Designing an antibody Fv against an FeS cluster biogenesis protein

A methionine on the first strand of the target, an FeS cluster biogenesis domain-containing protein from Paenibacillus, lay within reach of several side chains of the starting antibody. Around it spread a site built from strands, loops and a stretch of helix, mixing nonpolar and charged groups. All structures and binding effects described here came from prediction rather than measurement.

Target sequence: MMIQLTEAAEQKLKGKLSNSPGVIRLIHDSEGCGCVMSAVPGLEIIEQPGENDVALDTKASYPIYMSRNHEVFFEEALMLDLNSSGLHFRLSSTGQTYSTNVKLVDRRLKA

Starting Fv: VH: DVQLQESGPSLVKPSQTLSLTCSVTGDSITSGRRSWIRKFPGNRLEYMGYVFYLGTAYYNPSLKSRISITRDTSKNQYYLDLNSVTTEDTATYYCANRNQRYWGQGTLVTVSA VL: DIVLTQSPATLSVTPGNSVSLSCRASQSVNEFLHWYQQKSHESPRLLIKFADDLLSGIPSRFSGSGSGTDFTLSINSVETEDFGMYFCQQRPTNPLTFGGGTKLEIK

Predicted structure:
């Protein structure tokens, strides 16, 4: 499973990583509704991948992971861009847009 | 080191079910999609489908309802079943990991009366 | 289904010369095109991912280019171990599909 970042998305994430070691995790966040089908994608910064995290193939200069439990919710090839506001991200495939409001949460600071 | 190994019969009669096993060492089959690919005489490759460790599978529409891909996480194995085979199913069958960097050695299956 | 058309079907070359292999997609696959080599009696070997990203351990005489629908695998100064089949593969759209292959053979 693969993810590619636009230059804008890569630069924004790199800026968030610049002060501490960390990796990116793409998630399928169902907490808001308790319904898996209503869940939305999210991004996290974590210190290191957990046992359930698998690496995504990417040309990005930093590692990107996903929980193996979440892979079923995504297509094989993903694209990540900044959204129109530039505050959050747009996640898509060739066949659909998953969300235009993918938020990044830095989990390293909350250990 | 990651290694994949196909096993099963090399000869199957028309109308029977072709059944293959992929045994994986050096990696857990729970770490992503597990795939079957075949290569026909004449060097044409066909992606057959994949299974997730929880049992959800994707199948190439060209194989319709003839294909089943299953897994046994306790044995670190996954399986291909192809029903109602014909001579057109004669091919070398490969199993491959989630990013298709690691492939098994391939097993030639001949369908012949 | 996305059809990948590889050309030429067979390419005869004298070792030391350079070649280019073409892969054309029936619709855009962005950069999500991969190249494989398969020598006689071997499994496919991933050479290039993301159209131009050479895997570690693959000789630098191999390179890839292109995006969208038109892709090229180049081999600079072909060596005798390079003879065999070359396949492109697209990943964005299920079913995943391979090109028909280019056979690289000695002239």
């Amino acid at each position: 499973m693969m993810i590619q970042l636009t230059e804008a998305a890569e630069q924004k994430l790199k800026g968030k990583l610049s002060n501490s070691p960390g990796v990116i995790r793409l998630i399928h966040d169902s907490e808001g509704c308790g319904c898996v089908m209503s869940a939305v994608p999210g991004l996290e910064i974590i210190e290191q991948p957990g046992e359930n995290d698998v690496a995504l193939d990417t040309k990005a200069s930093y590692p990107i992971y996903m929980s193996r439990n979440h892979e079923v919710f995504f297509e094989e090839a993903l694209m990540l861009d900044l959204n129109s506001s530039g505050l959050h991200f747009r996640l898509s495939s060739t066949g659909q847009t998953y969300s235009t409001n993918v938020k990044l949460v830095d989990r390293r600071l909350k250990a | 080191d990651v290694q994949l190994q196909e096993s099963g019969p090399s000869l199957v009669k028309p109308s029977q079910t072709l059944s293959l096993t992929c045994s994986v060492t050096g990696d857990s089959i729970t770490s992503g999609r597990r795939s079957w690919i075949r290569k026909f005489p004449g060097n044409r490759l066909e992606y057959m489908g994949y299974v997730f460790y929880l049992g959800t599978a994707y199948y190439n529409p060209s194989l319709k309802s003839r294909i089943s891909i299953t897994r046994d996480t306790s044995k670190n194995q996954y399986y291909l079943d192809l029903n109602s085979v014909t001579t057109e199913d004669t091919a070398t069958y490969y199993c491959a990991n989630r990013n298709q960097r690691y492939w098994g050695q391939g097993t030639l299956v001949t369908v012949s009366a | 289904d996305i059809v990948l058309t590889q050309s030429p079907a067979t390419l005869s070359v004298t070792p030391g010369n350079s070649v280019s292999l073409s892969c054309r997609a029936s619709q855009s696959v962005n950069e999500f095109l991969h190249w494989y080599q398969q020598k006689s009696h071997e499994s496919p070997r991933l050479l290039i991912k993301f159209a131009d990203d050479l895997l570690s351990g693959i000789p630098s005489r191999f390179s890839g280019s292109g995006s969208g629908t038109d892709f090229t695998l180049s081999i600079n100064s072909v060596e005798t171990e390079d003879f065999g089949m070359y396949f492109c593969q697209q990943r964005p759209t299920n079913p995943l599909t391979f090109g028909g292959g280019t056979k690289l053979e000695i002239k």

Numbering is sequential along each chain rather than by an antibody convention. Binder residues carry HC (heavy chain) or LC (light chain), and residues without a prefix belong to the target. Each design was made from, and compared with, the best sequence so far, called the parent sequence.

At the start, the light chain faced Met2, Gln4, Asp57 to Lys59, Ala77, Met79 and Thr94. The heavy chain met the helical residues Arg68, Asn69, Glu71 and Val72, and both chains reached Glu76.

1. With LC P92I in place, the binder was predicted to outperform the parent sequence. In CDR-L3, LC Pro92 had rested against Ala77 and Thr94, whereas the isoleucine touched only Thr94. Elsewhere, LC Phe50 gained a backbone hydrogen bond to Lys59 and LC His34 lost contact with Met2. Replacing proline frees the backbone and may have let the loop settle better, although the contacts offered no clear explanation. The swap was carried forward.

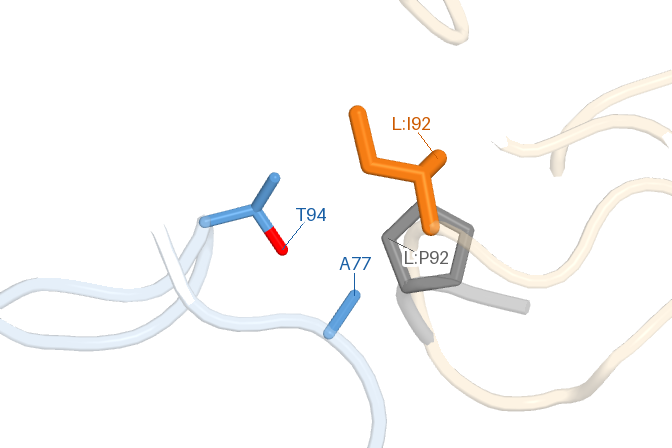
LC P92I beside Ala77 and Thr94, with the old side chain in gray, the new one in orange and target residues in blue. Only one of the repeated predictions is pictured each time, with dashes for its possible hydrogen bonds; some don't hold up in repeat predictions, and the text doesn't count them.

2. Predicted binding after LC N30L was on par with that of the parent sequence. This CDR-L1 position gave up a hydrogen bond to Gln4 and gained a nonpolar contact with Met79. The exchange appeared roughly even, suggesting that either kind of side chain could serve here. LC Asn30 was retained.

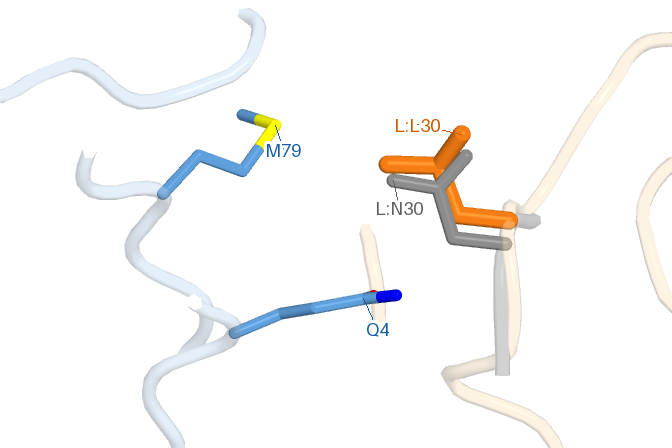
LC N30L with Gln4 and Met79.

3. Relative to the parent sequence, LC F32L made the computed interaction much weaker. The ring of LC Phe32, in CDR-L1, had lain against Met2, Gln4 and Ala77. With leucine, no reliable binding arrangement emerged, so new contacts could not be assigned. Leucine is hydrophobic but lacks a broad, flat face, and probably could not cover the same strand surface. The swap was discarded.

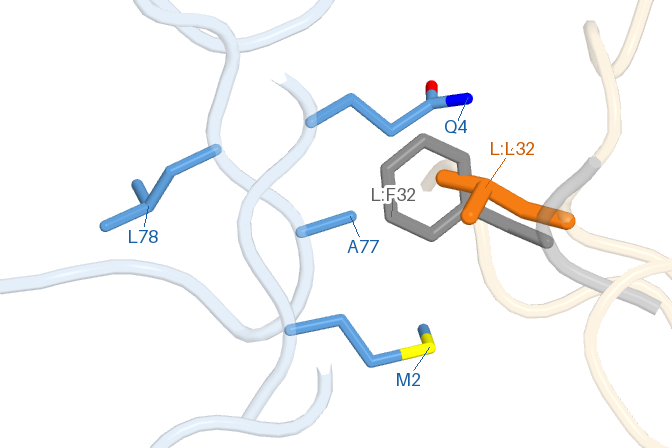
LC F32L with Met2, Gln4, Ala77 and Leu78.

4. With HC R98S and LC E31D in place, the binder outperformed the parent sequence by a wide predicted margin. HC Arg98 in CDR-H3, paired with Glu71 at the start, had only grazed Met1, Val54, Ala55 and Glu71 in the parent. The serine likewise just brushed Met1 and Glu76. In CDR-L1, LC Asp31 kept the glutamate's hydrogen bond to Gln4 and added a salt bridge to Lys59. CDR-H1 also gained contacts with Arg68 and Glu71, while HC Thr56 left Val72 and LC Phe50 lost its backbone bond to Lys59. Removing a long, underused side chain and repositioning a carboxylate could both have helped. The two swaps entered the parent sequence together.

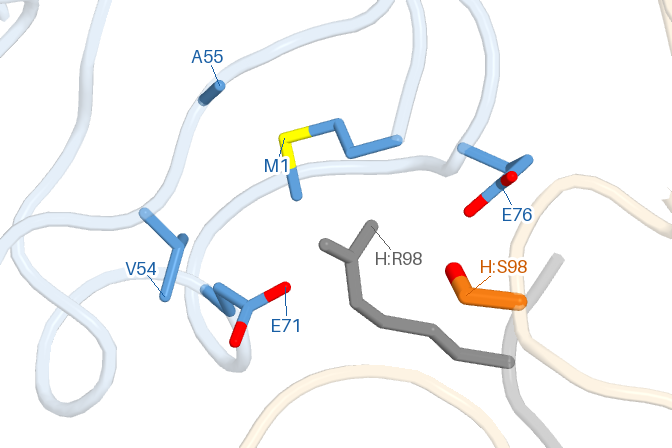
HC R98S with Met1, Val54, Ala55, Glu71 and Glu76.

5. Modelled binding after LC R91Y was far worse than that of the parent sequence. LC Arg91 in CDR-L3 had both leaned on Met2 and formed a salt bridge with Glu76. Tyrosine preserved the Met2 contact but, being neutral, could not replace the ion pair. The positive charge therefore seemed to be the valuable feature, and the arginine stayed.

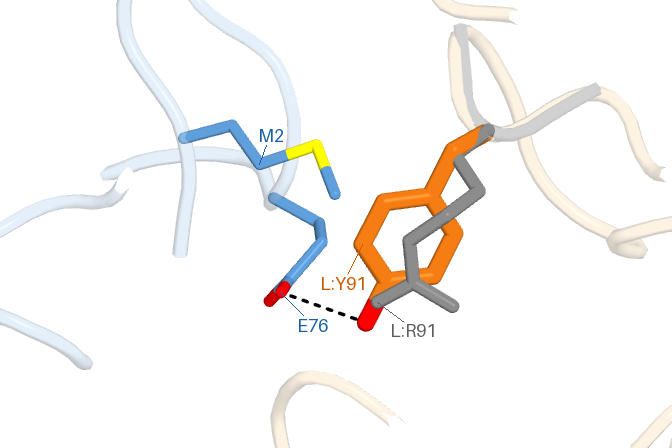
LC R91Y with Met2 and Glu76.

6. Relative to the parent sequence, HC G32D with LC F50L made the predicted interaction much weaker. HC Gly32 in CDR-H1 had made a backbone hydrogen bond to Glu71, but the aspartate only skimmed Arg68. Its neighbors suffered too, as HC Thr30 lost a bond to Arg68 and HC Arg33 lost its bond to the Phe74 backbone. In CDR-L2, LC Leu50 kept the phenylalanine's contacts with Met2, Asp57, Thr58 and Lys59, lost Gln4, and gained a backbone bond to Lys59. An acid introduced near Glu71 may have displaced CDR-H1, though the swaps were not tested apart. Neither was kept.

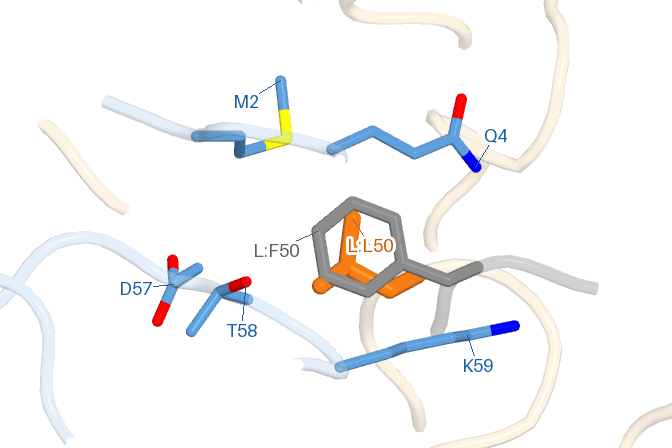
LC F50L with Met2, Gln4, Asp57, Thr58 and Lys59.

7. With LC F32Y in place, the binder was computed to underperform the parent sequence. Tyrosine retained the ring's contacts with Met2, Gln4, Ala77 and now Met79, which the phenylalanine also reached in this parent, and added hydrogen bonds to the backbones of Gln4 and Leu78. The contacts alone did not explain the decline. Burying a hydroxyl costs it its bonds to water, and the new bonds may not have repaid that cost. LC Phe32 remained.

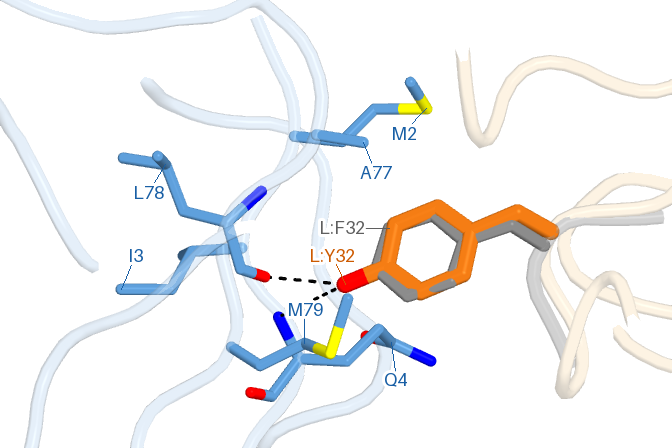
LC F32Y with Met2, Gln4, Ala77, Leu78 and Met79.

8. Predicted binding after HC F52I and LC F32I was far worse than that of the parent sequence. In CDR-H2, HC Phe52 had covered Glu71 and Val72, while isoleucine reached only Val72. LC Ile32 held on to Met2 but lost Gln4, Ala77 and Met79. Both branched side chains thus covered less than the rings they replaced. The light-chain loss echoed design 3, although either swap could have contributed, and both were dropped.

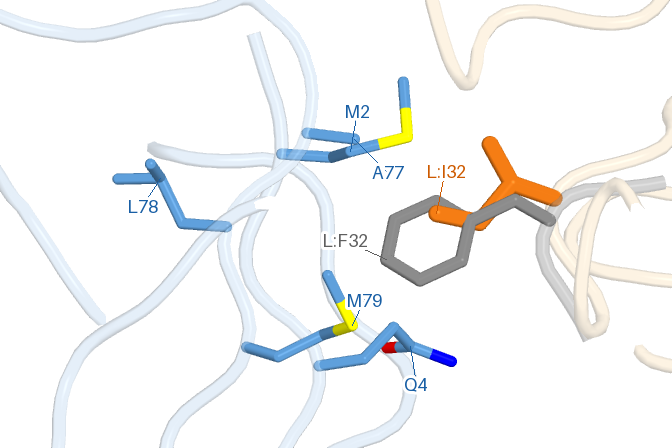
LC F32I with Met2, Gln4, Ala77, Leu78 and Met79.

9. Relative to the parent sequence, HC F52L with LC F32W made the modelled interaction much weaker. The complex could not be placed with confidence, so it was unclear what replaced the contacts of HC Phe52 with the helix or of LC Phe32 with the strands. The larger tryptophan may have overfilled a space suited to phenylalanine, but this pairing could not assign the blame. The parent sequence was unchanged.

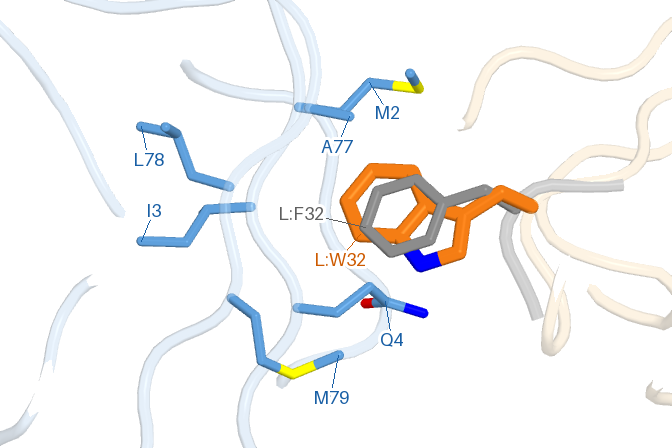
LC F32W with Met2, Gln4, Ala77, Leu78 and Met79.

10. With HC F52R in place, the binder was expected to match the parent sequence. The arginine lay against Glu71, without forming a salt bridge, and lost Val72. HC Arg33 gained a salt bridge to Glu71 and contact with Met1 but released the Phe74 backbone, while HC Ser31 and HC Gly32 lost their holds on the helix. Gains and losses apparently balanced, so an aromatic ring did not seem essential here. The swap was not adopted.

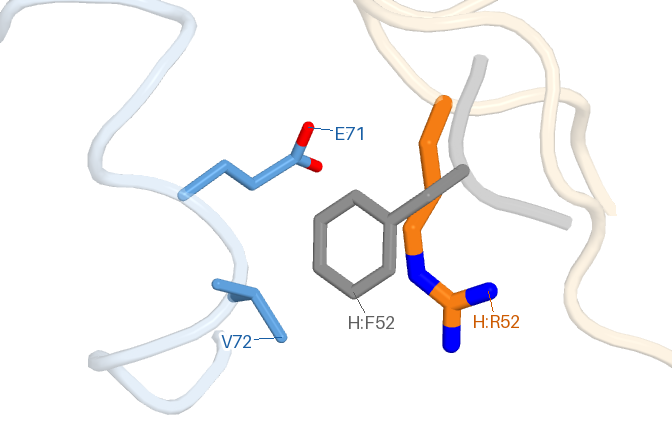
HC F52R with Glu71 and Val72.

11. Computed binding after HC R33Y and LC D31Y was far worse than that of the parent sequence. HC Arg33 in CDR-H1 had bonded to the Phe74 backbone and paired with Glu76, and LC Asp31 had bonded to Gln4 and paired with Lys59. The double tyrosine variant gave no dependable model of the complex. Removing a complementary charge from each chain while adding bulk was a plausible cause, with the share of each unknown. Both swaps were rejected.

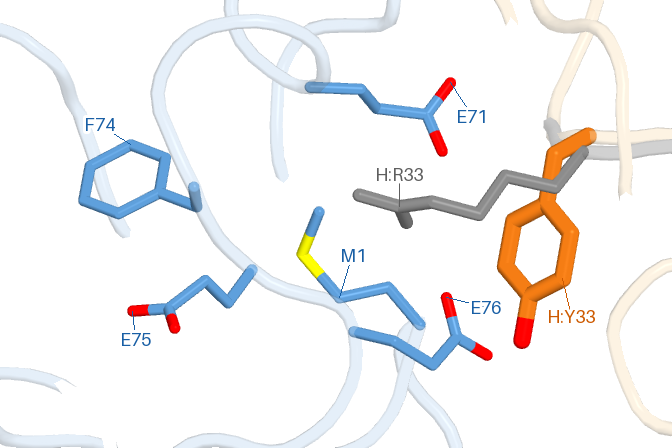
HC R33Y, laid onto the earlier design's pose, with Met1, Glu71, Phe74, Glu75 and Glu76.

12. Relative to the parent sequence, HC S98D with LC D31E made the predicted interaction weaker. Where the serine had hardly engaged the target, HC Asp98 bonded to the Met1 backbone but put a negative charge close to Glu71. LC Glu31 kept both the Gln4 bond and the Lys59 salt bridge. Elsewhere, HC Arg33 lost its salt bridge to Glu76, HC Tyr53 its packing against Arg68, and LC Phe50 its contact with Gln4. Repulsion from Glu71 seemed the likelier cause, since the light-chain position kept its partners. Neither swap was retained.

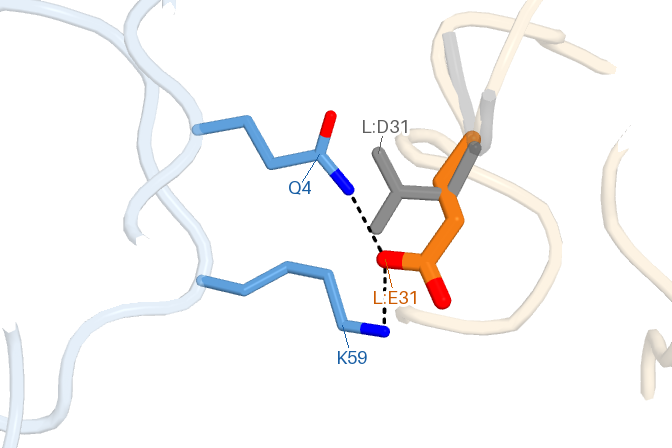
LC D31E with Gln4 and Lys59.

13. With HC S31Y and LC F50L in place, the binder was predicted to match the parent sequence. HC Tyr31 extended the serine's contact with Arg68 to Asn69, and HC Tyr53 gained packing along the helix, but HC Thr30 and HC Gly32 lost their hydrogen bonds to it. LC Leu50 again exchanged Gln4 contact for a backbone bond to Lys59. Leucine was thus tolerable in this combination, which cast more suspicion on HC G32D in design 6. The parent sequence stood.

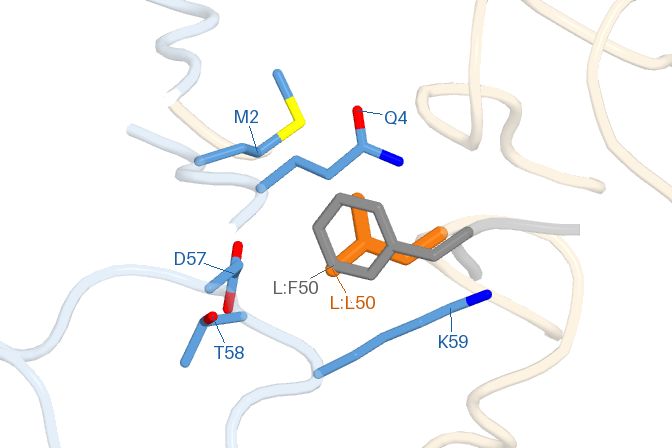
LC F50L with Met2, Gln4, Asp57, Thr58 and Lys59.

14. Modelled binding after HC G32Y and HC Y53F was worse than that of the parent sequence. HC Tyr32 lost the glycine's backbone bond to Glu71 and only brushed that residue, Val54 and Ala55. In CDR-H2, HC Tyr53 had rested on Arg68 and bonded to its backbone and to Asn69, whereas phenylalanine, lacking the hydroxyl, scarcely reached Asn69. The LC Asp31 salt bridge to Lys59 also disappeared. Both swaps seemed to loosen the hold on the helix, and both were set aside.

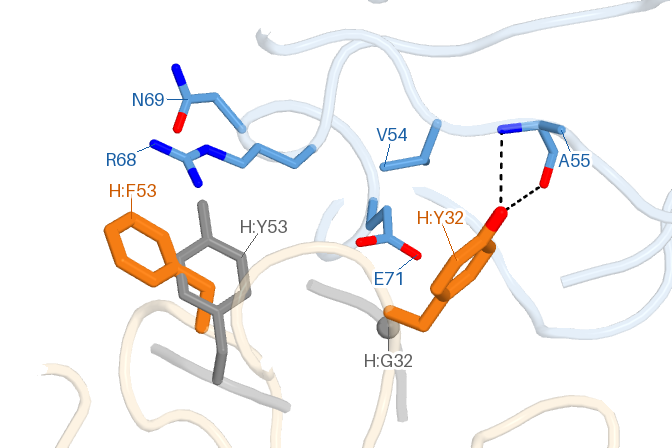
HC Y53F and HC G32Y with Val54, Ala55, Arg68, Asn69 and Glu71.

15. Relative to the parent sequence, HC T30V with HC Y53R made the computed interaction much weaker. Valine resembles threonine in shape but has no hydroxyl, and HC Val30 lost the side-chain and backbone bonds to Arg68. HC Arg53 reproduced the tyrosine's contacts with Arg68 and Asn69, while HC Ser31 and HC Gly32 lost theirs with the helix. The detachment of CDR-H1, a new positive charge beside Arg68, or both may have been responsible. Neither swap was carried forward.

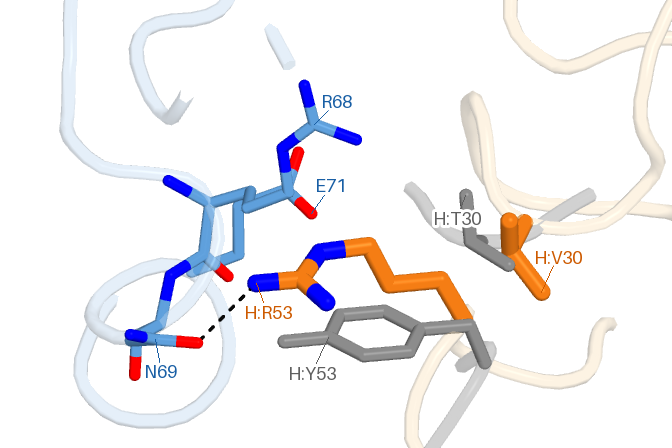
HC Y53R and HC T30V with Arg68, Asn69 and Glu71.

16. With HC G32T and LC F50L in place, the binder was predicted to underperform the parent sequence. HC Thr32 made no lasting target contact, forfeiting the backbone bond to Glu71. HC Arg33 gained a salt bridge to Glu71 but lost the Phe74 bond and its packing against Glu76. LC Leu50 behaved as before. Because that leucine had been tolerated in design 13, the loss of glycine, which allows close approach and unusual backbone angles, was the stronger suspect. The parent sequence was kept.

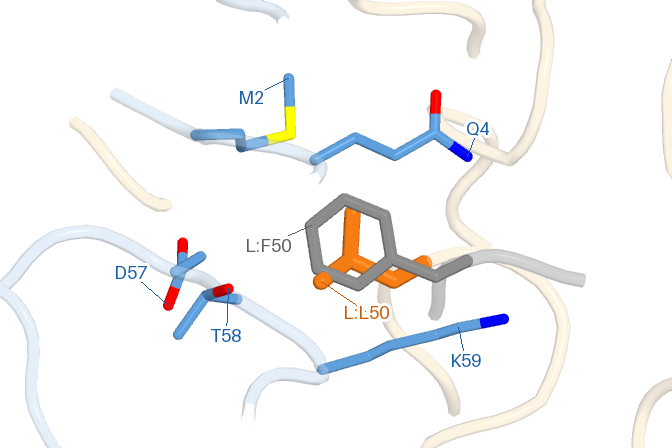
LC F50L with Met2, Gln4, Asp57, Thr58 and Lys59.

17. Predicted binding after HC F52L and LC L96S was better than that of the parent sequence. HC Leu52 covered Glu71 and Val72 as the phenylalanine had, and LC position 96 in CDR-L3 had no steady target contact before or after. HC Thr30 gained packing against Arg68, HC Arg33 a salt bridge to Glu71, and HC Thr56 contact with Val72. In exchange, HC Ser31 left Arg68, HC Gly32 lost its bond to Glu71, and HC Tyr53 lost its bond to Asn69. Either swap might have reseated the loops. The result also pointed to LC Trp32 as the likelier problem in design 9. Both swaps joined the parent sequence.

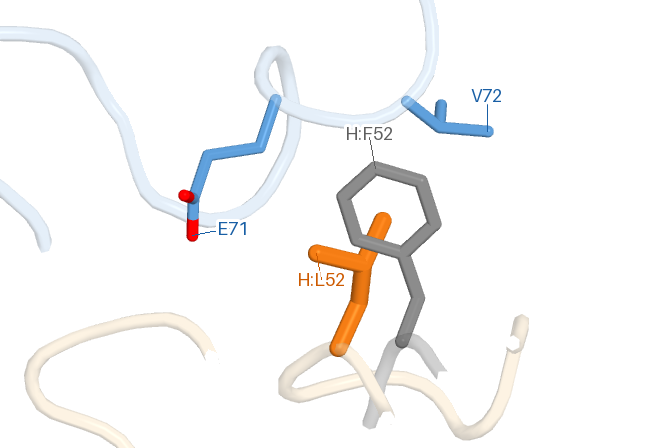
HC F52L with Glu71 and Val72.

18. Relative to the parent sequence, HC G32A with HC Y53V made the modelled interaction weaker. The glycine had lightly touched Val54 and Glu71, and the alanine kept no steady contact. HC Val53 retained the tyrosine's contact with Arg68 and added packing and a backbone bond to Glu71, while HC Leu54 reached Arg68 and Asn69. However, HC Thr30 lost its packing against Arg68, and HC Arg33 again lost the Phe74 bond and its packing against Glu76. Even a methyl group may have disturbed CDR-H1, though the valine's role was unresolved. Both swaps were discarded.

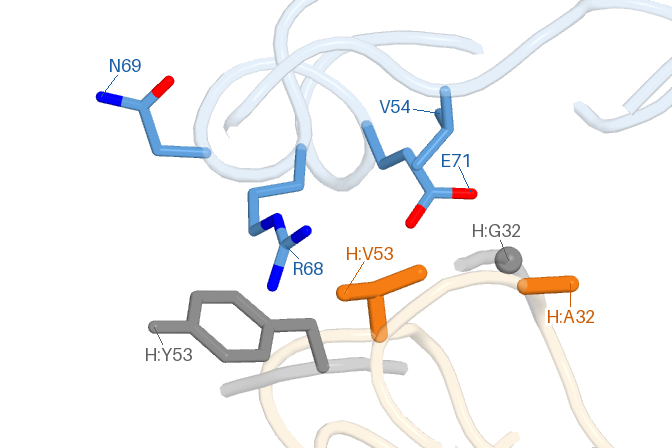
HC Y53V and HC G32A with Val54, Arg68, Asn69 and Glu71.

Design 17 was the best overall and was predicted to bind far better than the starting Fv, with a confidently modelled interface. It carried HC F52L, HC R98S, LC E31D, LC P92I and LC L96S.

Final Fv: VH: DVQLQESGPSLVKPSQTLSLTCSVTGDSITSGRRSWIRKFPGNRLEYMGYVLYLGTAYYNPSLKSRISITRDTSKNQYYLDLNSVTTEDTATYYCANSNQRYWGQGTLVTVSA VL: DIVLTQSPATLSVTPGNSVSLSCRASQSVNDFLHWYQQKSHESPRLLIKFADDLLSGIPSRFSGSGSGTDFTLSINSVETEDFGMYFCQQRITNPSTFGGGTKLEIK

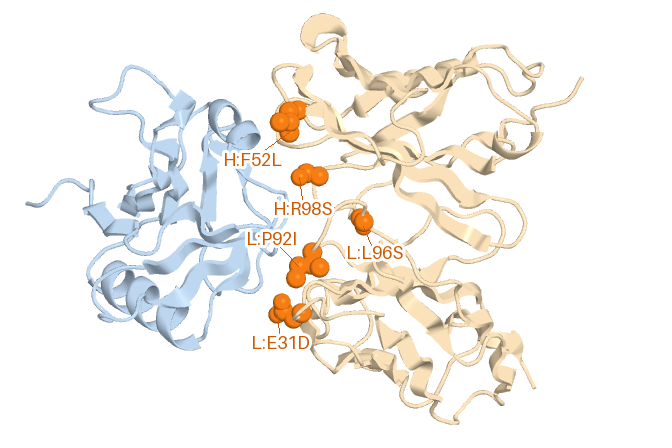
The final complex, with the target in pale blue, the binder in pale orange and side chains that differ from the start as orange spheres.

On the target's strands, the predictions favored phenylalanine at LC 32, spread across Met2, Gln4, Ala77 and Met79. Every design with a smaller, larger or more polar residue there fared worse. Around this ring they favored complementary charges: arginines at LC 91 and HC 33 facing Glu76, the latter also reaching Glu71, and an acid at LC 31 facing Gln4 and Lys59. LC Lys49 and LC Asp52 paired with Asp57 and Lys59 but were never varied. Hydrophobic side chains suited LC 50, over Met2 and the Asp57 to Lys59 loop, and LC 92, where isoleucine beside Thr94 was preferred to proline.

Along the helix, the predictions favored HC Thr30 and HC Tyr53 against Arg68, leucine at the fairly tolerant HC 52 against Glu71 and Val72, glycine at HC 32 and a small neutral residue at HC 98. These preferences rested on paired swaps and were less certain. The changes to avoid were replacing LC Phe32, removing the charges facing Glu76, placing an acid near Glu71 and adding a side chain at HC 32.